# Swapping side chains on a minibinder for an archaeal KH domain protein

The surface this binder covers is mostly helical. One target helix offers leucine and isoleucine among charged side chains, a second is rich in arginine and glutamate, and a short loop and strand lie at the edge. The target is a K Homology domain-containing protein from Archaea, and the binder is a 65-residue minibinder.

Target sequence: MFTGDDSLYFDTVRVPKDRISIVIGKDGSTKKRIEENGEVKLTIDSNEGEVSIDQMGDAIKSNTAKSVVQAIGRGFNPDKAMLLFEDGMQLVIISLREFAKPGSSRIAQIKARVIGTGGKTRTIIEELTGSFISVYGDTVSIIGDYLAVTYAEEAINMIINGKKHRTVYEFLERKARELRFRRIEESFG

Starting binder: MTALERLMLFFPSIRPRGNDVPDTERLARARELLELLAPYMSEEDRREREEAIEEAEAEAAEEAQ

Folding the sequences together gives this model.
């Protein structure tokens, strides 16, 4: 390697087999975008559903590339996953297996409540927090800045714990209002 | 801060994300979101958001002159 530093990043990410083609993209375009932005080399094993990530440049960008691959694996389209390369953006993955058995009606119920009729609930959470949410398999995943993911995760936990949607939305509106007030004060200082 | 920039504090989803969406579409989206959110907010919060939309619409109309 160019650095001579033996701390170079290497990792492997499990990706559902039906998401592998999305990680690659048309003519390998998504793979190339991830490799360029993350300064990594991706090696994709479609049979095992594995993506290996080798650092070729900056270590922080390599770790972000891992998050991008994970996000695509959890149902985000590549354009949303690429937001993780922007400063301050992060990925949070909530495993529903912590709350119910895989494939159970309870997991299906949680997923349905997070999405809501016509996607309404997901849209409200995304708007009030400034985040993006993906419901895929046994996970609910969030992309956003620190505060966005913090508030969205809390909202999702409230839904999991059986809170009424009205209670969740009113909580989120208060948090969004507090952030707006803080940002207005900071623009004067 | 422009009226449109202030509006984006109320509706983060209308911020630019590298696409070239006209301001008229951003304003229309903000009104859609206001209607979606209105049942779940106080009358004061709803009014604040509506005023932010009206100010941004007025600003856009003046710039079109």
């Amino acid at each position: 390697m160019f650095t001579g530093d033996d701390s170079l990043y290497f990792d492997t990410v499990r990706v559902p087999k039906d998401r592998i083609s999305i990680v690659i993209g048309k003519d390998g375009s998504t793979k190339k975008r991830i490799e360029e932005n993350g300064e990594v080399k991706l090696t994709i094993d479609s049979n095992e559903g594995e993506v290996s990530i080798d650092q070729m440049g900056d270590a922080i960008k390599s770790n972000t590339a891992k998050s991008v691959v994970q996000a695509i694996g959890r149902g985000f389209n590549p354009d949303k996953a690429m937001l993780l390369f922007e400063d301050g953006m992060q990925l949070v993955i909530i495993s529903l297996r912590e709350f119910a058995k895989p494939g159970s009606s309870r997991i299906a119920q949680i997923k349905a409540r997070v999405i809501g009729t016509g996607g309404k609930t997901r849209t409200i959470i995304e708007e009030l927090t400034g985040s993006f949410i993906s419901v895929y398999g046994d996970t609910v995943s969030i992309i956003g800045d620190y505060l966005a993911v913090t508030y969205a995760e809390e909202a999702i936990n409230m839904i999991i714990n059986g809170k009424k949607h009205r209670t969740v939305y009113e909580f989120l509106e208060r948090k969004a209002r507090e952030l707006r007030f803080r940002r207005i004060e900071e623009s004067f200082g | 801060m422009t009226a449109l920039e202030r509006l984006m504090l109320f509706f983060p989803s209308i911020r630019p994300r590298g696409n070239d969406v006209p301001d008229t579409e951003r304003l229309a989206r903000a009104r859609e979101l206001l209607e979606l959110l209105a049942p779940y907010m106080s009358e004061e919060d709803r009014r604040e958001r509506e005023e932010a939309i009206e100010e941004a619409e007025a600003e856009a109309a003046e710039e079109a002159q």

Every structure and binding effect here is computed, and none has been measured.

In the starting model, binder residues L33, L36, L37 and Y40 lie along the target helix that carries K120, I124, E127 and L128. The binder's F11, P12 and S13 gather around target E127, while its F10, M41, D45 and R49 face the helix carrying E173 and R180. Throughout, positions up to 65 are the binder's and higher numbers are the target's. Each variant is built on the best design so far, the incumbent, and compared with it.

1. True or false: the P39Q variant is predicted to outperform the starting design. False, the two tie. The backbone of the binder's loop residue P39 makes a hydrogen bond to target R166, whereas glutamine only grazes K120. Binder Y40 also loses touch with R166, and S13 gives up its backbone hydrogen bond to E127. These contacts seem to matter little, but nothing is gained and P39 stays.

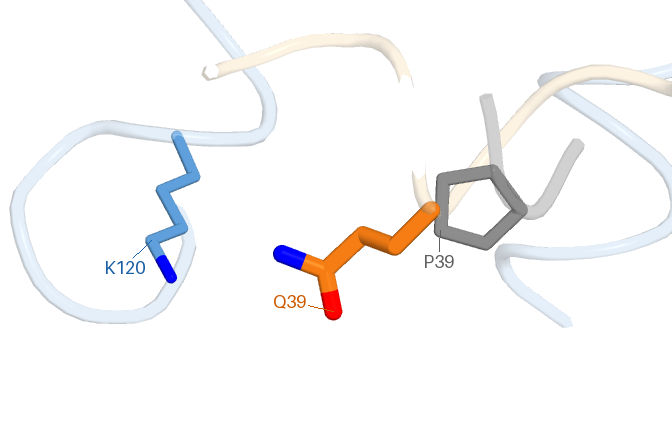
P39Q beside target K120, with the old side chain in gray, the new one in orange and the target in blue. Here and below, any dashes link polar atoms that lie close in one sampled model; the text goes by what most predictions agree on, which may be fewer bonds.

2. Does F10A/P12A/E48A/R49F show enhanced predicted affinity over the incumbent? No, it is sharply diminished. In the incumbent, F10 rests on target R180, P12 sits against E127 and G130, E48 brushes R180, and R49 forms a salt bridge with E173. The variant cannot be placed reliably on the target. Stripping several contacts at once is a likely cause, though no single swap can be blamed.

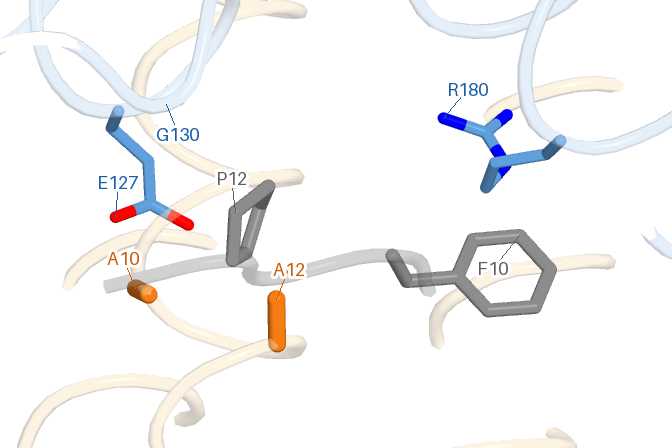
P12A and F10A laid onto the earlier design's pose, near target E127, G130 and R180.

3. Suppose we need a binder at least as good as the incumbent. Is P12R/R17L/L37Q/D45N expected to clear that bar? No, it falls far short. P12 is replaced again, and polar glutamine takes over from a leucine nestled against target I124, E127 and L128. R17 has only glancing contacts to lose, and D45 sits near the like-charged E173. No trustworthy pose emerges, so lost packing at positions 12 and 37 is only a suspicion.

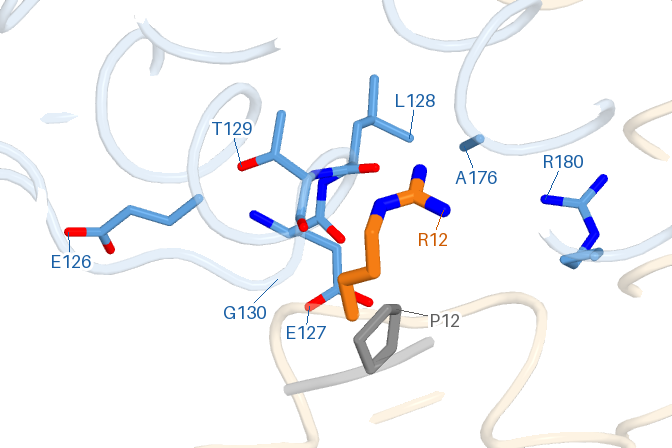
P12R laid onto the earlier design's pose, with target E126 through G130, A176 and R180.

4. Does L33R make this a better binder in the model? No, it is about the same. On the binder's third helix, L33 leans on target E127. Arginine keeps that contact, adds a salt bridge to it and reaches T123, but S13 loses its backbone hydrogen bond to the same glutamate. An extra charge pair need not pay, perhaps because both partners are already comfortable in water. The starting design remains the incumbent.

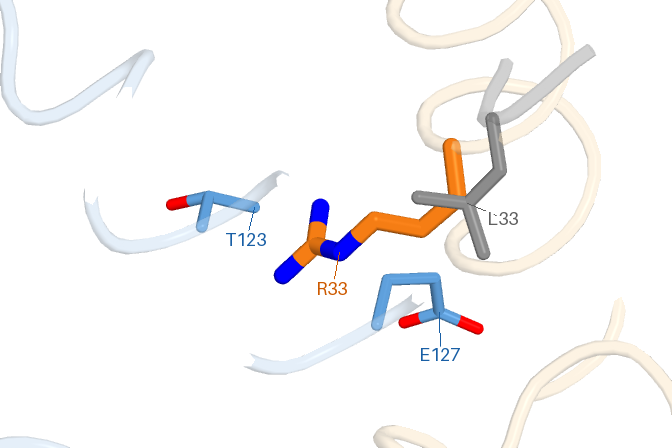
L33R with target T123 and E127.

5. True or false: S13T is predicted to beat the incumbent at binding the target. True, and by a wide margin. Serine, on the binder's second helix, hydrogen bonds to target E127 through both side chain and backbone. Threonine keeps the side-chain bond, drops the backbone one, and packs against E126, E127 and F132. Binder L9 also gains contact with I184. The likely lesson is that one added methyl group improves the fit while preserving the useful hydroxyl. S13T is carried forward.

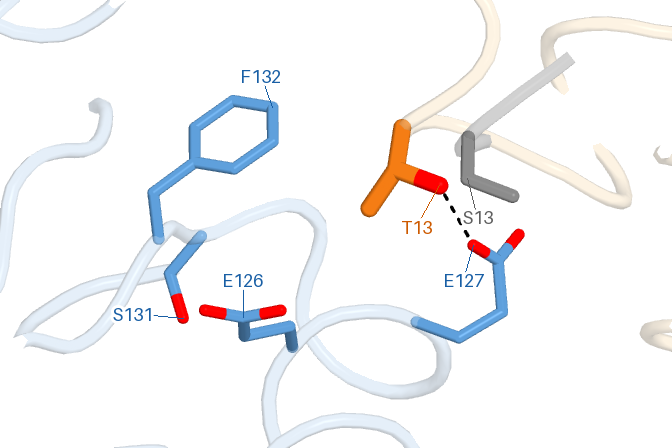
S13T among target E126, E127, S131 and F132.

6. Is the computed affinity of P16Y enhanced over the incumbent's? No, it is comparable. P16, also on the second helix, has no lasting contact with the target, while tyrosine reaches L83 and F132. Elsewhere, binder E44 and E48 pick up salt bridges to R177. The contacts do not explain why these additions bring no benefit, and the swap is set aside.

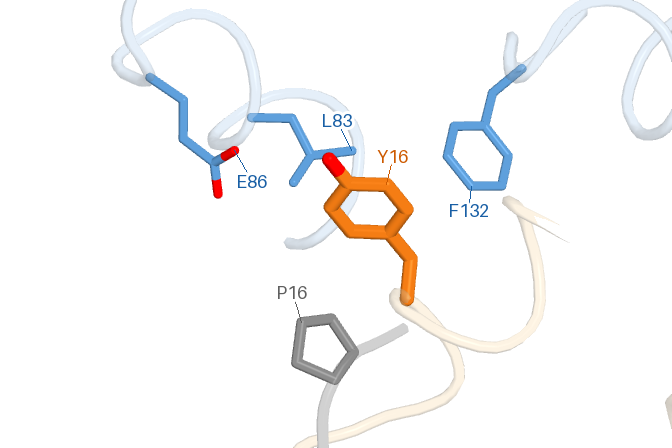
P16Y near target L83, E86 and F132, with the old binder laid onto the new pose.

7. Does F10I at least match the incumbent in predicted binding? No, it falls short. The ring of F10, on the binder's first helix, lies against target R180. Isoleucine hardly reaches R180 or E127, and the neighboring L9 loses its contact with I184. A flat aromatic face probably suits the long arginine side chain better than a short, branched one does.

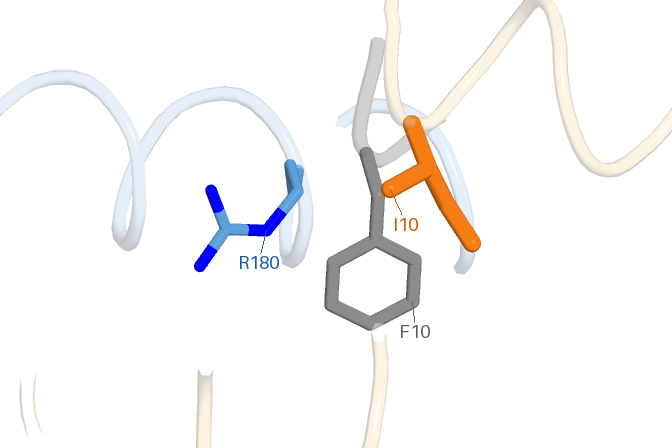
F10I beside target R180.

8. Does D45S make for a better predicted binder? Yes, it does. In the incumbent, D45 on the fourth helix forms salt bridges with target R177 and R180, but it also sits close to negatively charged E173. Serine only skims E173 and R177, and binder E44 and E48 now pair with R177. Those two bridges also appear with P16Y, without a gain, so relief from repulsion is the more plausible explanation. This variant becomes the incumbent.

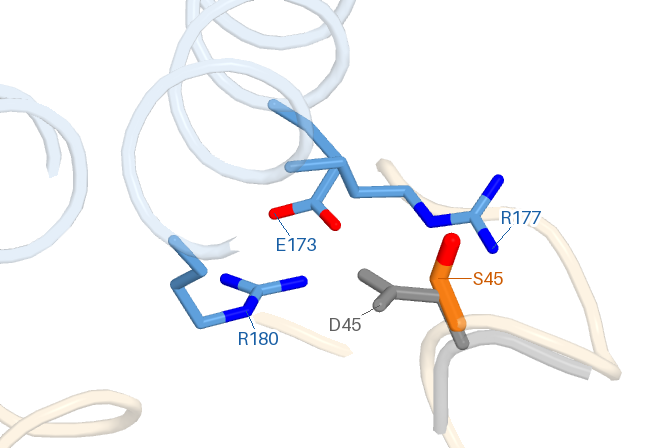
D45S with target E173, R177 and R180.

9. True or false: F10Y would outperform the incumbent in modelled binding. False, they come out level. Tyrosine rests on target R180 just as phenylalanine does, and its hydroxyl finds no new partner. Together with F10I, this suggests that the ring is what counts. The incumbent is unchanged.

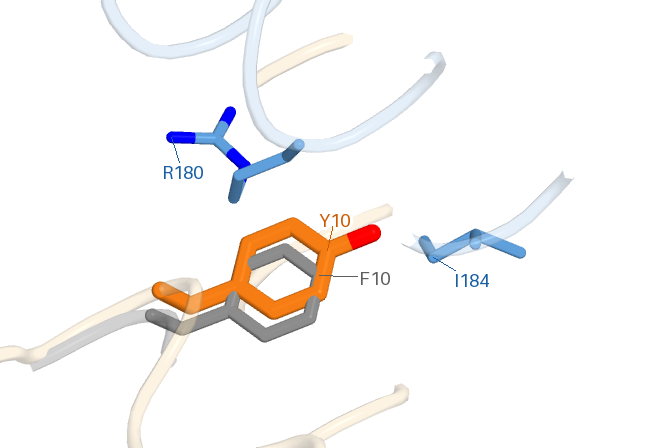
F10Y near target R180 and I184.

10. Does R49Y raise predicted affinity above the incumbent's? No, the two are comparable. On the fourth helix, R49 pairs with target E173 but lies near positively charged R180. Tyrosine gives up both the attraction and the repulsion, and instead packs against R180 and hydrogen bonds to it. The trade appears to be even, and R49 stays.

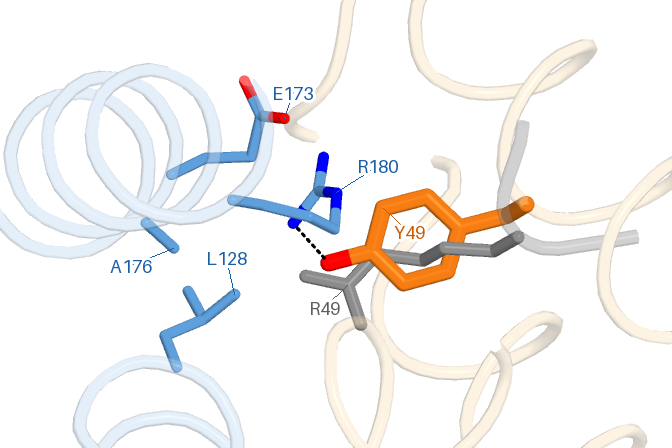
R49Y among target L128, E173, A176 and R180.

11. With the incumbent as the bar, is M8Y/F10Y/P16Y/E35P predicted to clear it? Yes, and it surpasses it. Y10 keeps the contact with target R180, and Y16 adds packing against L83 and F132. Positions 8 and 35, on the first and third helices, have no consistent target contact before or after. F10Y and P16Y each tie when tried alone, the latter on an earlier incumbent, so the contacts do not reveal where the gain comes from. All four swaps are carried forward.

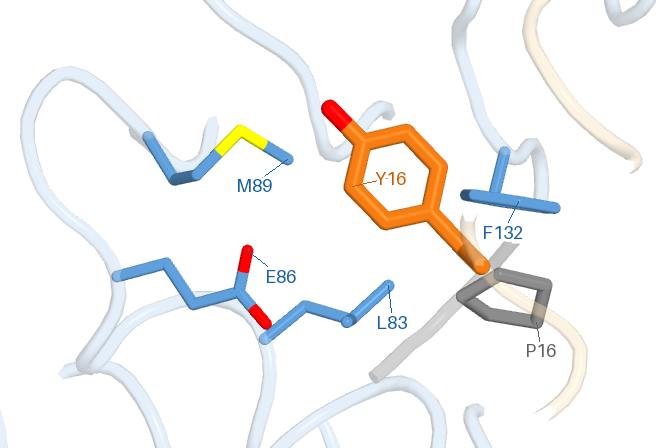
P16Y with target L83, E86, M89 and F132.

12. Does P12E/L33E/L37I/R49Q improve the binder's predicted grip? No, it makes it much worse, and the model finds no convincing placement. P12 and L33 both touch target E127 in the incumbent, so two glutamates there could be repelled. R49Q also removes a charged partner for E173, while L37I reshapes a hydrophobic contact. Charge repulsion is a reasonable guess, but this variant cannot separate the causes.

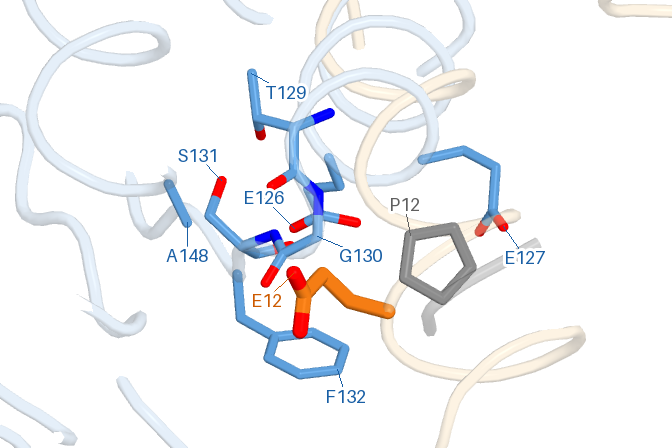
P12E laid onto the earlier design's pose, with nearby target residues including E126, E127, G130 and F132.

13. True or false: L37I alone is predicted to outperform the incumbent. False, it is a tie. Isoleucine touches the same target residues as leucine, namely I124, E127 and L128. The patch apparently accepts either hydrophobic shape, which makes L37I an unlikely sole cause of the previous collapse. L37 is retained.

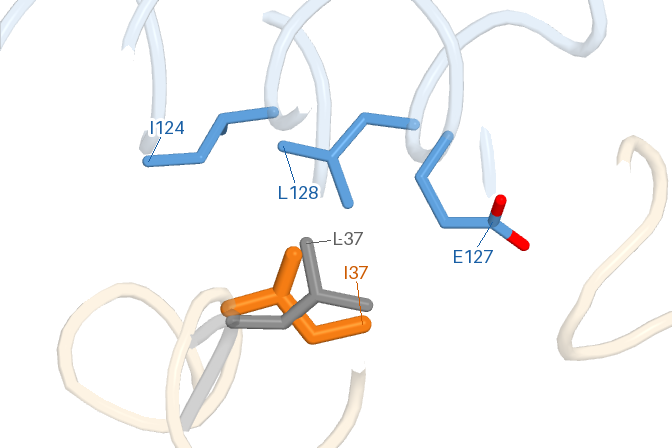
L37I against target I124, E127 and L128.

14. Does Y10A/Y16G/D23F/E48A show enhanced affinity in the model? No, it is greatly diminished. A10 and G16 scarcely reach the target residues that the tyrosines cover, R180 for one and L83 and F132 for the other. A48 loses the salt bridge to R177, and binder L9 slips off R180. Position 23 has no steady contact either way. The losses probably add up, and glycine may also loosen the second helix, but their individual shares are unknown.

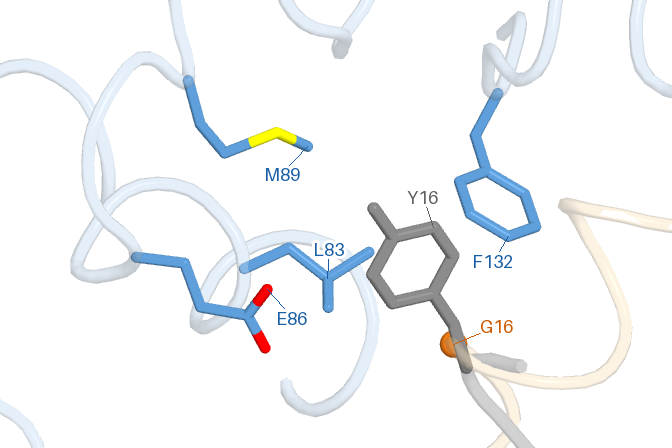
Y16G near target L83, E86, M89 and F132.

15. Is F11R expected to bind at least as well as the incumbent? No, it falls far below that bar. F11, in the loop between the first two helices, packs against target E127. Arginine keeps that contact and adds a salt bridge, yet the binder shifts on the target. L9 loses R180, P12 loses E127, and T13 loses E126. Phenylalanine seems to hold its neighbors in position, a job the new charge pair does not replace.

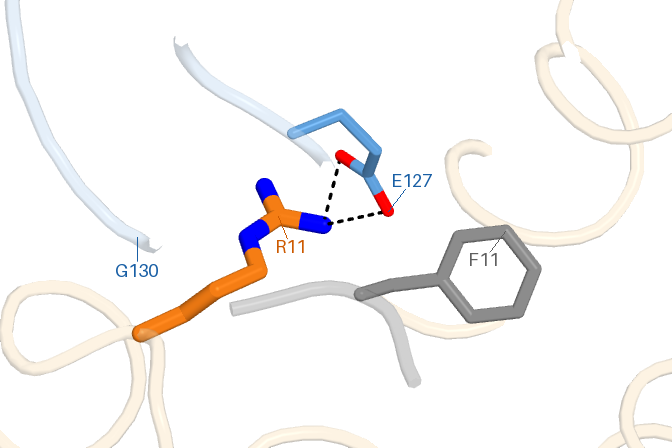
F11R near target E127 and G130, with the old binder laid onto the new pose.

The best design overall is variant 11, which carries M8Y/F10Y/S13T/P16Y/E35P/D45S and is predicted to bind far better than the starting design.

Final binder: MTALERLYLYFPTIRYRGNDVPDTERLARARELLPLLAPYMSEESRREREEAIEEAEAEAAEEAQ

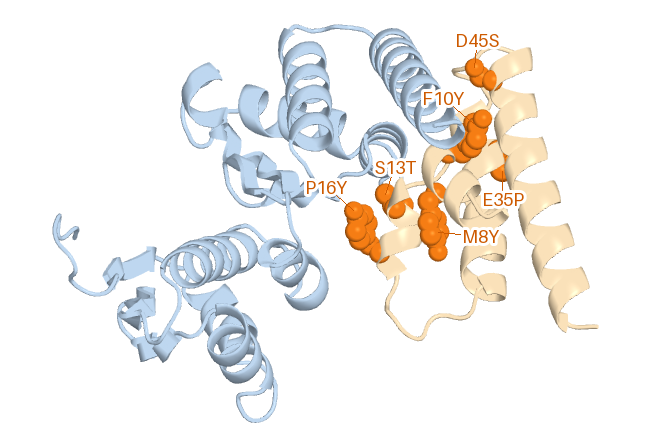
The whole final complex, with the target in pale blue, the binder in pale orange and the side chains that differ from the start as orange spheres.

So what does this target want? Around its E127, the predictions favor close packing plus a hydrogen bond: phenylalanine at binder position 11, proline at 12 and threonine at 13. The case for proline is indirect, since all three variants that replace it lose a reliable pose but also carry other swaps. Along the target's K120 to L128 stretch, the modelled interface rests on binder L33, L36, Y40 and either leucine or isoleucine at 37. Tyrosine at 16 extends it to target L83 and F132, though with no predicted gain on its own.

On the target's other helix, the predictions favor an aromatic ring at binder position 10 against R180, with L9 packed alongside. They also favor small, neutral serine at 45, which in the final model hydrogen bonds to E173 and R177 while binder E44 and E48 pair with R177. Position 49 accepts arginine or tyrosine.

The predictions argue against giving up the ring at 10 or 11, putting aspartate at 45 next to target E173, and removing several interface contacts together. They also give no reason to chase salt bridges to E127: arginine forms one from position 33 with no benefit, and from position 11 with a large loss in predicted binding.